Biochemist: An arginine, with two tyrosines on the following helical turns, marks this site on the outer membrane efflux protein of Paludibacterium denitrificans.

The target is: MTRAKAGSVVAEAEAVKEQREDARTLVQLDVQRAVSLEVDAAERLQVAQTALASANEYLTIQRDRYRNGLANQTEVLAAETRRADSQRNLYTARYDHALAVVRLKRATGEL

The starting 94-residue minibinder is: RSKAIVEALIVGKEFIKVLIKEIALLTKVIKVLKKNLKKAKKKKKKSKSKKKKKKLKKKIKKLKKSIQRYKKKKKDPKPQIIQVPPTSIAILKL

Structural biologist: Every structure and every verdict on binding here comes from prediction, not measurement.

Biochemist: The first round is Phe15Gln, in binder helix 1, where the ring rests against target Arg88 and Tyr91. What happens?

Structural biologist: It scores far below the parent sequence, our best design so far. Glutamine keeps Tyr91 and hydrogen-bonds to target Thr92, which apparently cannot replace aromatic packing.

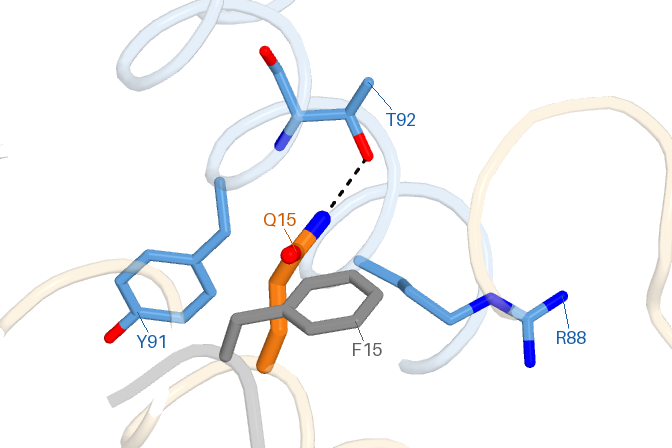
Phe15Gln, old side chain gray and new orange, with target Arg88, Tyr91 and Thr92 in blue. Throughout, dashed lines are the polar contacts of just the one model drawn; only those that persist from model to model count as bonds in the text.

Biochemist: And Leu25Gln, where leucine touches target Glu80 and Thr81?

Structural biologist: That scores below the parent. Glutamine keeps both, reaches target Ala84 and hydrogen-bonds to Thr81, but burying a flexible amide may cost more than it returns.

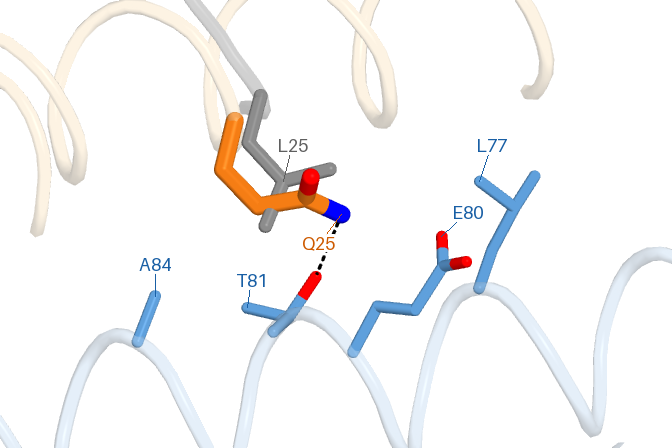
Leu25Gln beside target Glu80, Thr81 and Ala84.

Biochemist: Next come Glu22His and Tyr70His together. Glu22 touches target Ala84 and forms a salt bridge with Arg88, close to Asp85; Tyr70, in helix 2, touches target Thr81.

Structural biologist: The pair scores above the parent and is carried forward. The binder shifts, His22 hydrogen-bonds to Asp85, and His70 only grazes Thr81. Relieving repulsion between two acids may help, but neither mutation can be credited alone.

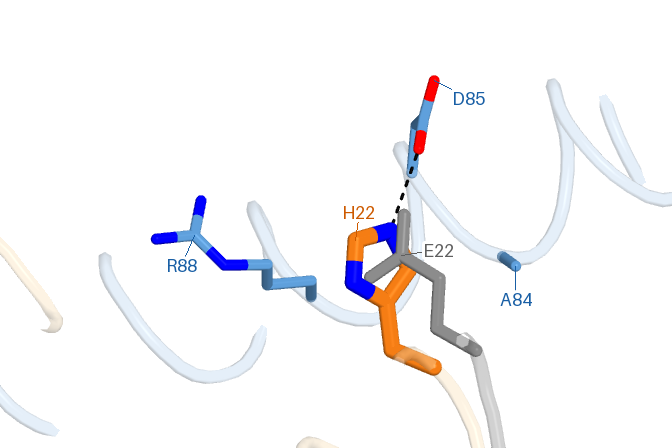
Glu22His with target Ala84, Asp85 and Arg88.

Biochemist: What about Phe15Tyr? The ring now meets target Tyr91, Thr92 and Tyr95.

Structural biologist: It scores far below the parent. Tyrosine lies against target Arg88 and Tyr91, losing Thr92 and Tyr95. In this sequence, accommodating the hydroxyl seems to disturb the packing.

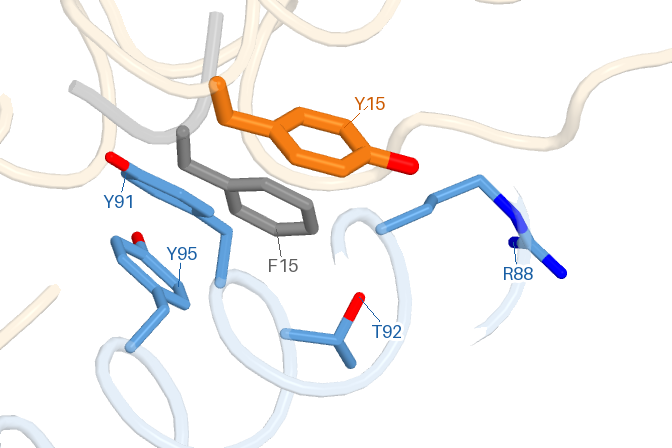
Phe15Tyr among target Arg88, Tyr91, Thr92 and Tyr95.

Biochemist: And Leu92Arg, at a helix 2 position without lasting target contact?

Structural biologist: Far below the parent again. Arginine finds no partner on the target, yet the binder moves and its Phe15 leaves target Tyr95. Perhaps leucine supports the binder's own fold.

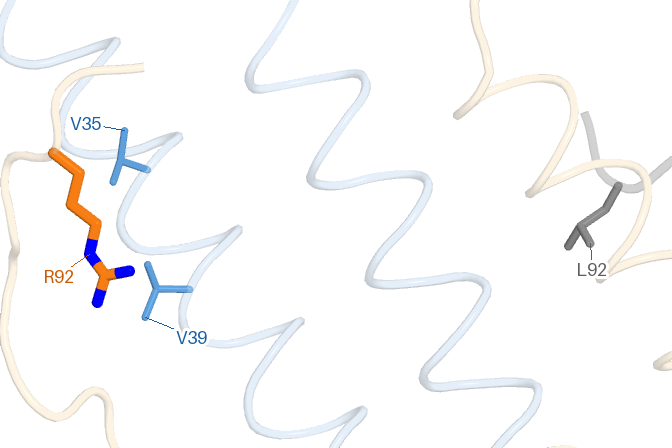
Leu92Arg near target Val35 and Val39, with the old binder overlaid on the new pose.

Biochemist: How does Leu25Phe fare? Leucine now touches only target Glu80.

Structural biologist: It scores above the parent sequence and replaces it. The ring spans target Glu80, Thr81 and Ala84, plausibly covering that shallow surface more fully.

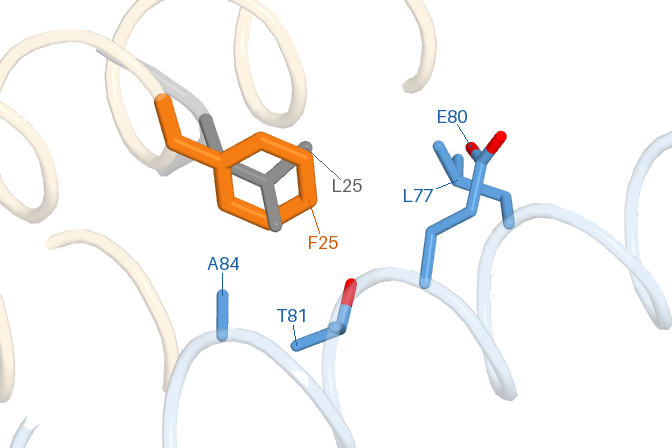
Leu25Phe with target Glu80, Thr81 and Ala84.

Biochemist: Then Phe15Asp, replacing the ring against target Tyr91, Thr92 and Tyr95?

Structural biologist: This scores far below the parent, and the binder cannot be placed reliably. A short, charged side chain is probably ill suited to that aromatic patch.

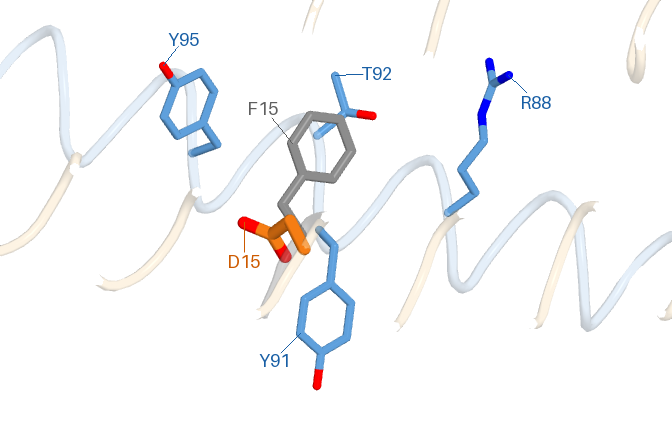
Phe15Asp overlaid on the earlier pose, with target Tyr91, Thr92 and Tyr95.

Biochemist: What of Pro77Asp? The proline just brushes target Arg88.

Structural biologist: The mutation scores above the parent and is kept. Aspartate forms a salt bridge with Arg88, while binder Val84 gains target Tyr95, and binder Thr87 and Ile91 gain target Leu99. Charge may contribute, or removing proline may simply let helix 2 settle.

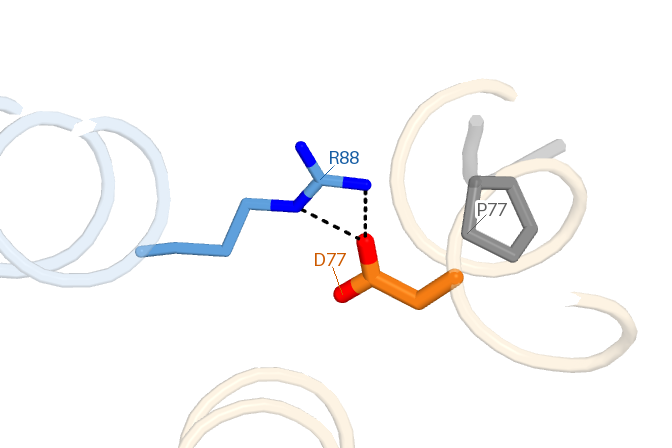
Pro77Asp beside target Arg88.

Biochemist: And Leu63His, which starts without a stable target contact?

Structural biologist: It scores about level with the parent, which stays. Histidine makes no lasting contact either.

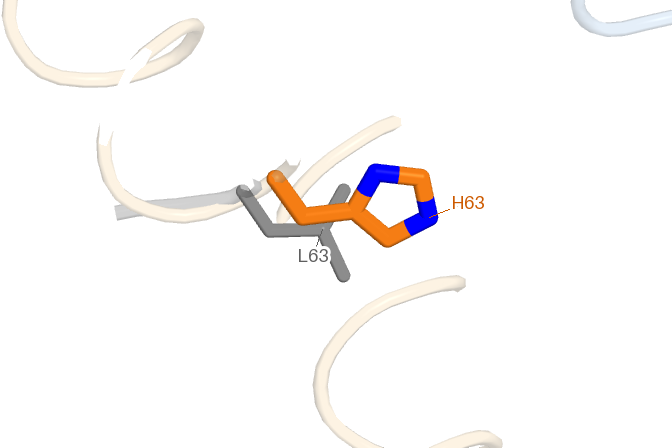
Leu63His, with no target residue close enough to draw.

Biochemist: This round pairs Val29Arg with Lys73Ser. Valine touches target Leu77, and lysine forms a salt bridge with target Asp85.

Structural biologist: They roughly tie with the parent and are dropped. Arg29 pairs with target Glu80 and hydrogen-bonds to Thr81 and the Leu77 backbone, while Ser73 gives up Asp85. Gain and loss may cancel.

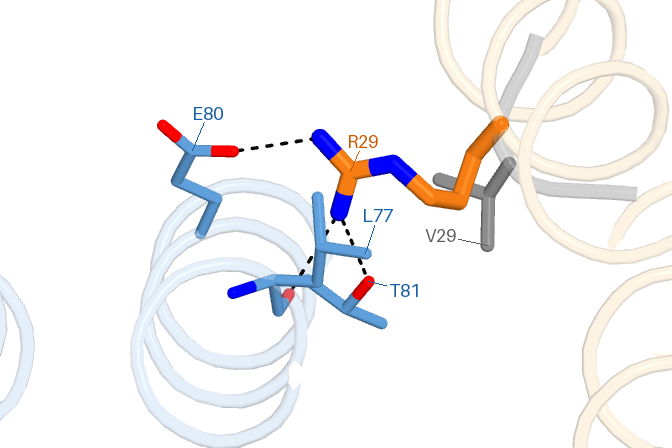
Val29Arg with target Leu77, Glu80 and Thr81.

Biochemist: What does Pro86Ala do? That proline has no regular target partner.

Structural biologist: The score hardly moves, so proline stays. Alanine has no partner either, and a new backbone hydrogen bond from binder Val84 to target Tyr95 brings no evident benefit.

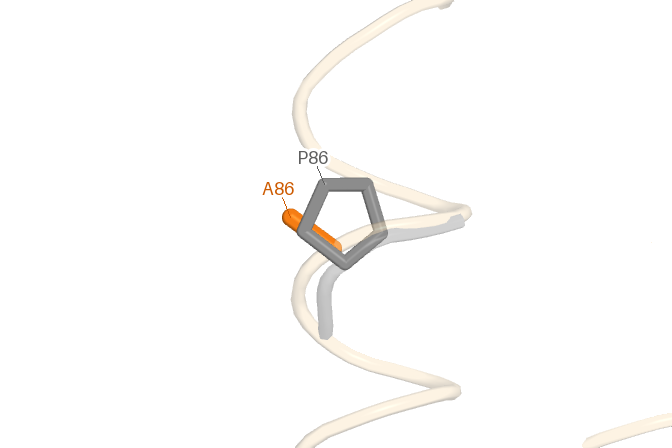
Pro86Ala, with no target residue nearby.

Biochemist: And Ser47Ala, at a loop position off the interface?

Structural biologist: Level again, and not kept, presumably because alanine also stays clear of the target.

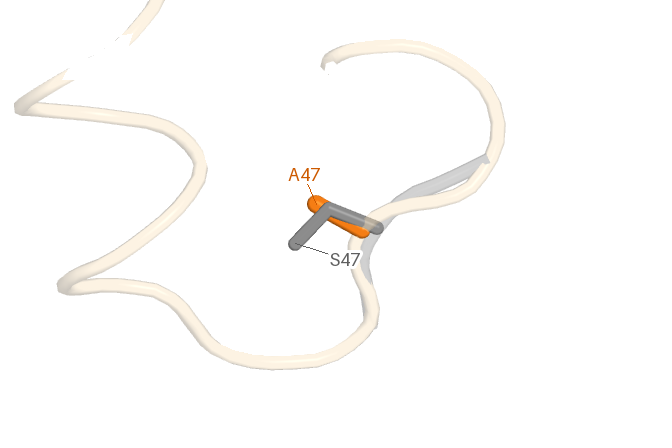
Ser47Ala, with no target residue in view.

Biochemist: How about Phe25Trp, at the ring covering target Glu80, Thr81 and Ala84?

Structural biologist: It scores on a par with the parent, so phenylalanine remains. Tryptophan adds target Leu77 and a hydrogen bond to Thr81, but the smaller ring may already cover enough.

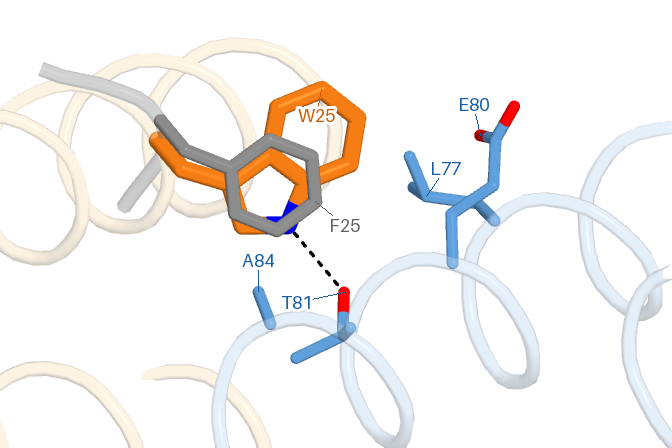
Phe25Trp with target Leu77, Glu80, Thr81 and Ala84.

Biochemist: And Phe25His with Lys73His, changing that same ring and the lysine paired with target Asp85?

Structural biologist: Together they about match the parent and are set aside. His25 keeps the packing and hydrogen-bonds to target Thr81, while His73 scarcely reaches Asp85. That salt bridge looks dispensable here.

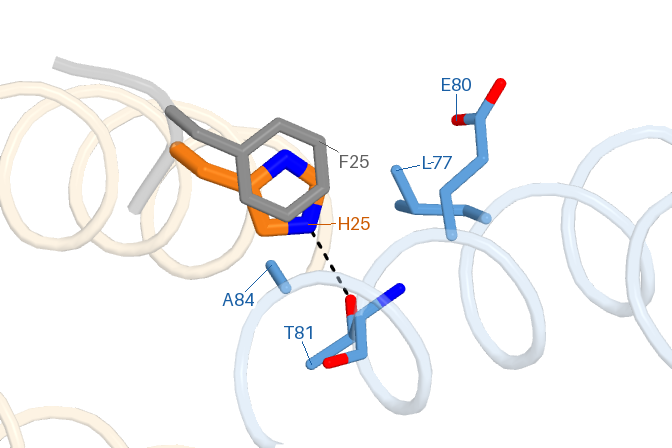
Phe25His beside target Glu80, Thr81 and Ala84.

Biochemist: What about Thr87Met, where threonine rests on target Tyr95 and Leu99?

Structural biologist: There is no real change, and threonine stays. Methionine only skims both, suggesting that close packing here matters little.

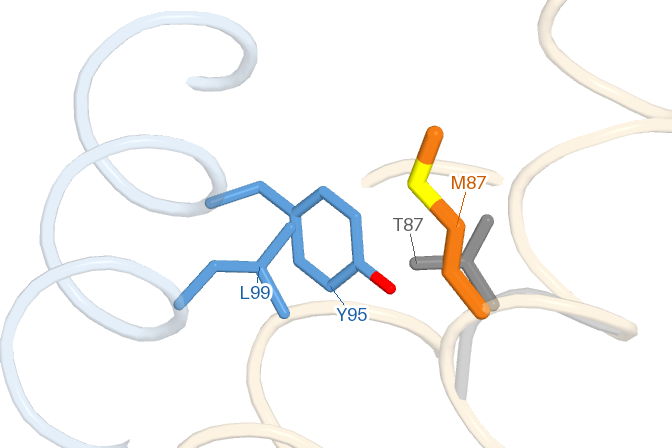
Thr87Met with target Tyr95 and Leu99.

Biochemist: And Asp76Ile, at an aspartate that grazes target Arg88?

Structural biologist: It scores alongside the parent and is not adopted. Isoleucine is equally marginal, so the charge probably contributes little.

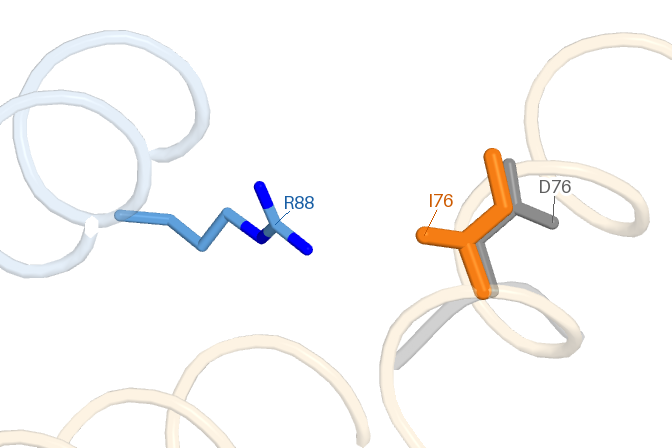
Asp76Ile near target Arg88.

Biochemist: Now Phe15Tyr comes with Phe25Leu. The first ring touches target Tyr91, Thr92 and Tyr95, the second Glu80, Thr81 and Ala84.

Structural biologist: The pair scores about even with the parent, which stands. Tyr15 keeps those partners and hydrogen-bonds to Thr92, while Leu25 retains only Ala84. This sequence differs from the earlier Tyr15 variant only by Pro77Asp, so tolerance of the hydroxyl seems to depend on context.

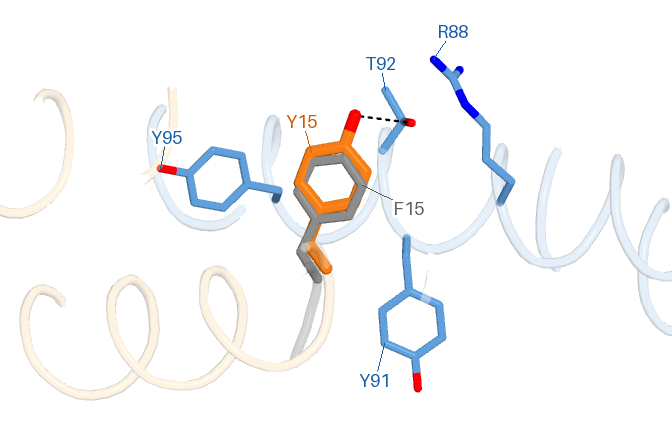
Phe15Tyr with target Arg88, Tyr91, Thr92 and Tyr95.

Biochemist: What happens with Asp77Val, at the salt bridge to target Arg88?

Structural biologist: It scores level, and aspartate stays. Valine leans against Arg88, and binder Gln80 gains a hydrogen bond to target Thr92. The earlier gain may therefore owe more to losing proline than to adding charge.

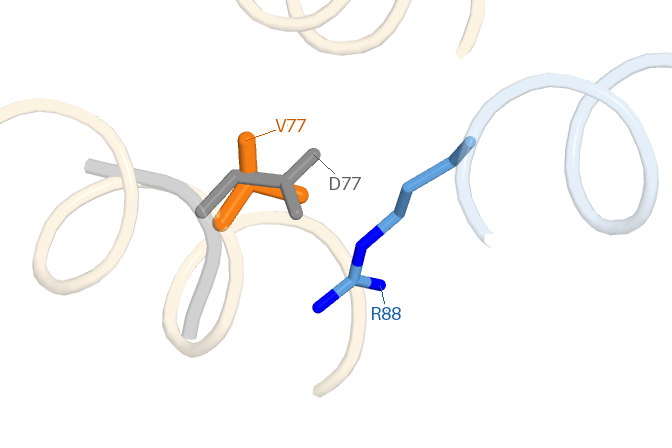
Asp77Val beside target Arg88.

Biochemist: And Leu19Phe, where leucine lies against target Arg88?

Structural biologist: That scores far below the parent. The ring makes no lasting target contact, binder Val18 loses Arg88, and binder His22 loses its hydrogen bond to target Asp85. The extra bulk probably disrupts its neighbours.

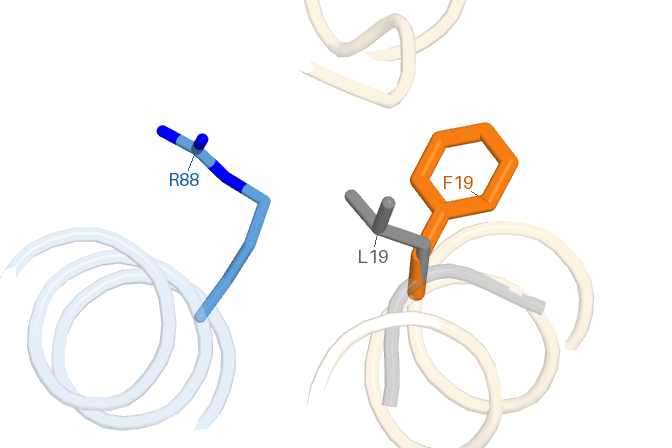
Leu19Phe near target Arg88.

Biochemist: Which design comes out best overall?

Structural biologist: The one carrying Glu22His, Leu25Phe, Tyr70His and Pro77Asp. It scores far above the start, with a confidently predicted interface.

Its sequence is: RSKAIVEALIVGKEFIKVLIKHIAFLTKVIKVLKKNLKKAKKKKKKSKSKKKKKKLKKKIKKLKKSIQRHKKKKKDDKPQIIQVPPTSIAILKL

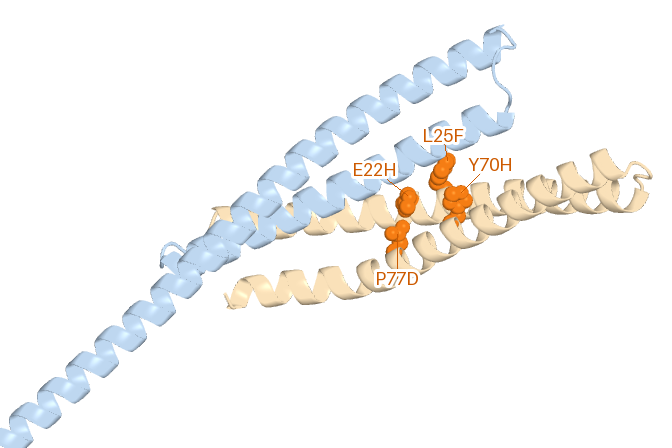
The final complex, target pale blue and binder pale orange, with side chains changed from the start as orange spheres.

Biochemist: So what does this target want from a binder?

Structural biologist: The predictions favor a helix laid along the target's own, centred on binder Phe15 against target Tyr91, Thr92 and Tyr95. They favor binder Leu19 against target Arg88, and a ring at binder position 25 over target Glu80, Thr81 and Ala84, although leucine suffices there alongside Tyr15. Binder His22 beside target Asp85 is favored in combination with His70, and binder position 77 accepts aspartate or valine facing Arg88.

On the binder, they argue against glutamine or aspartate at 15, glutamine at 25, phenylalanine at 19, proline at 77 and arginine at 92, while tyrosine at 15 is risky. Extra hydrogen bonds do not reliably improve predicted binding, so preserving the central packing comes first.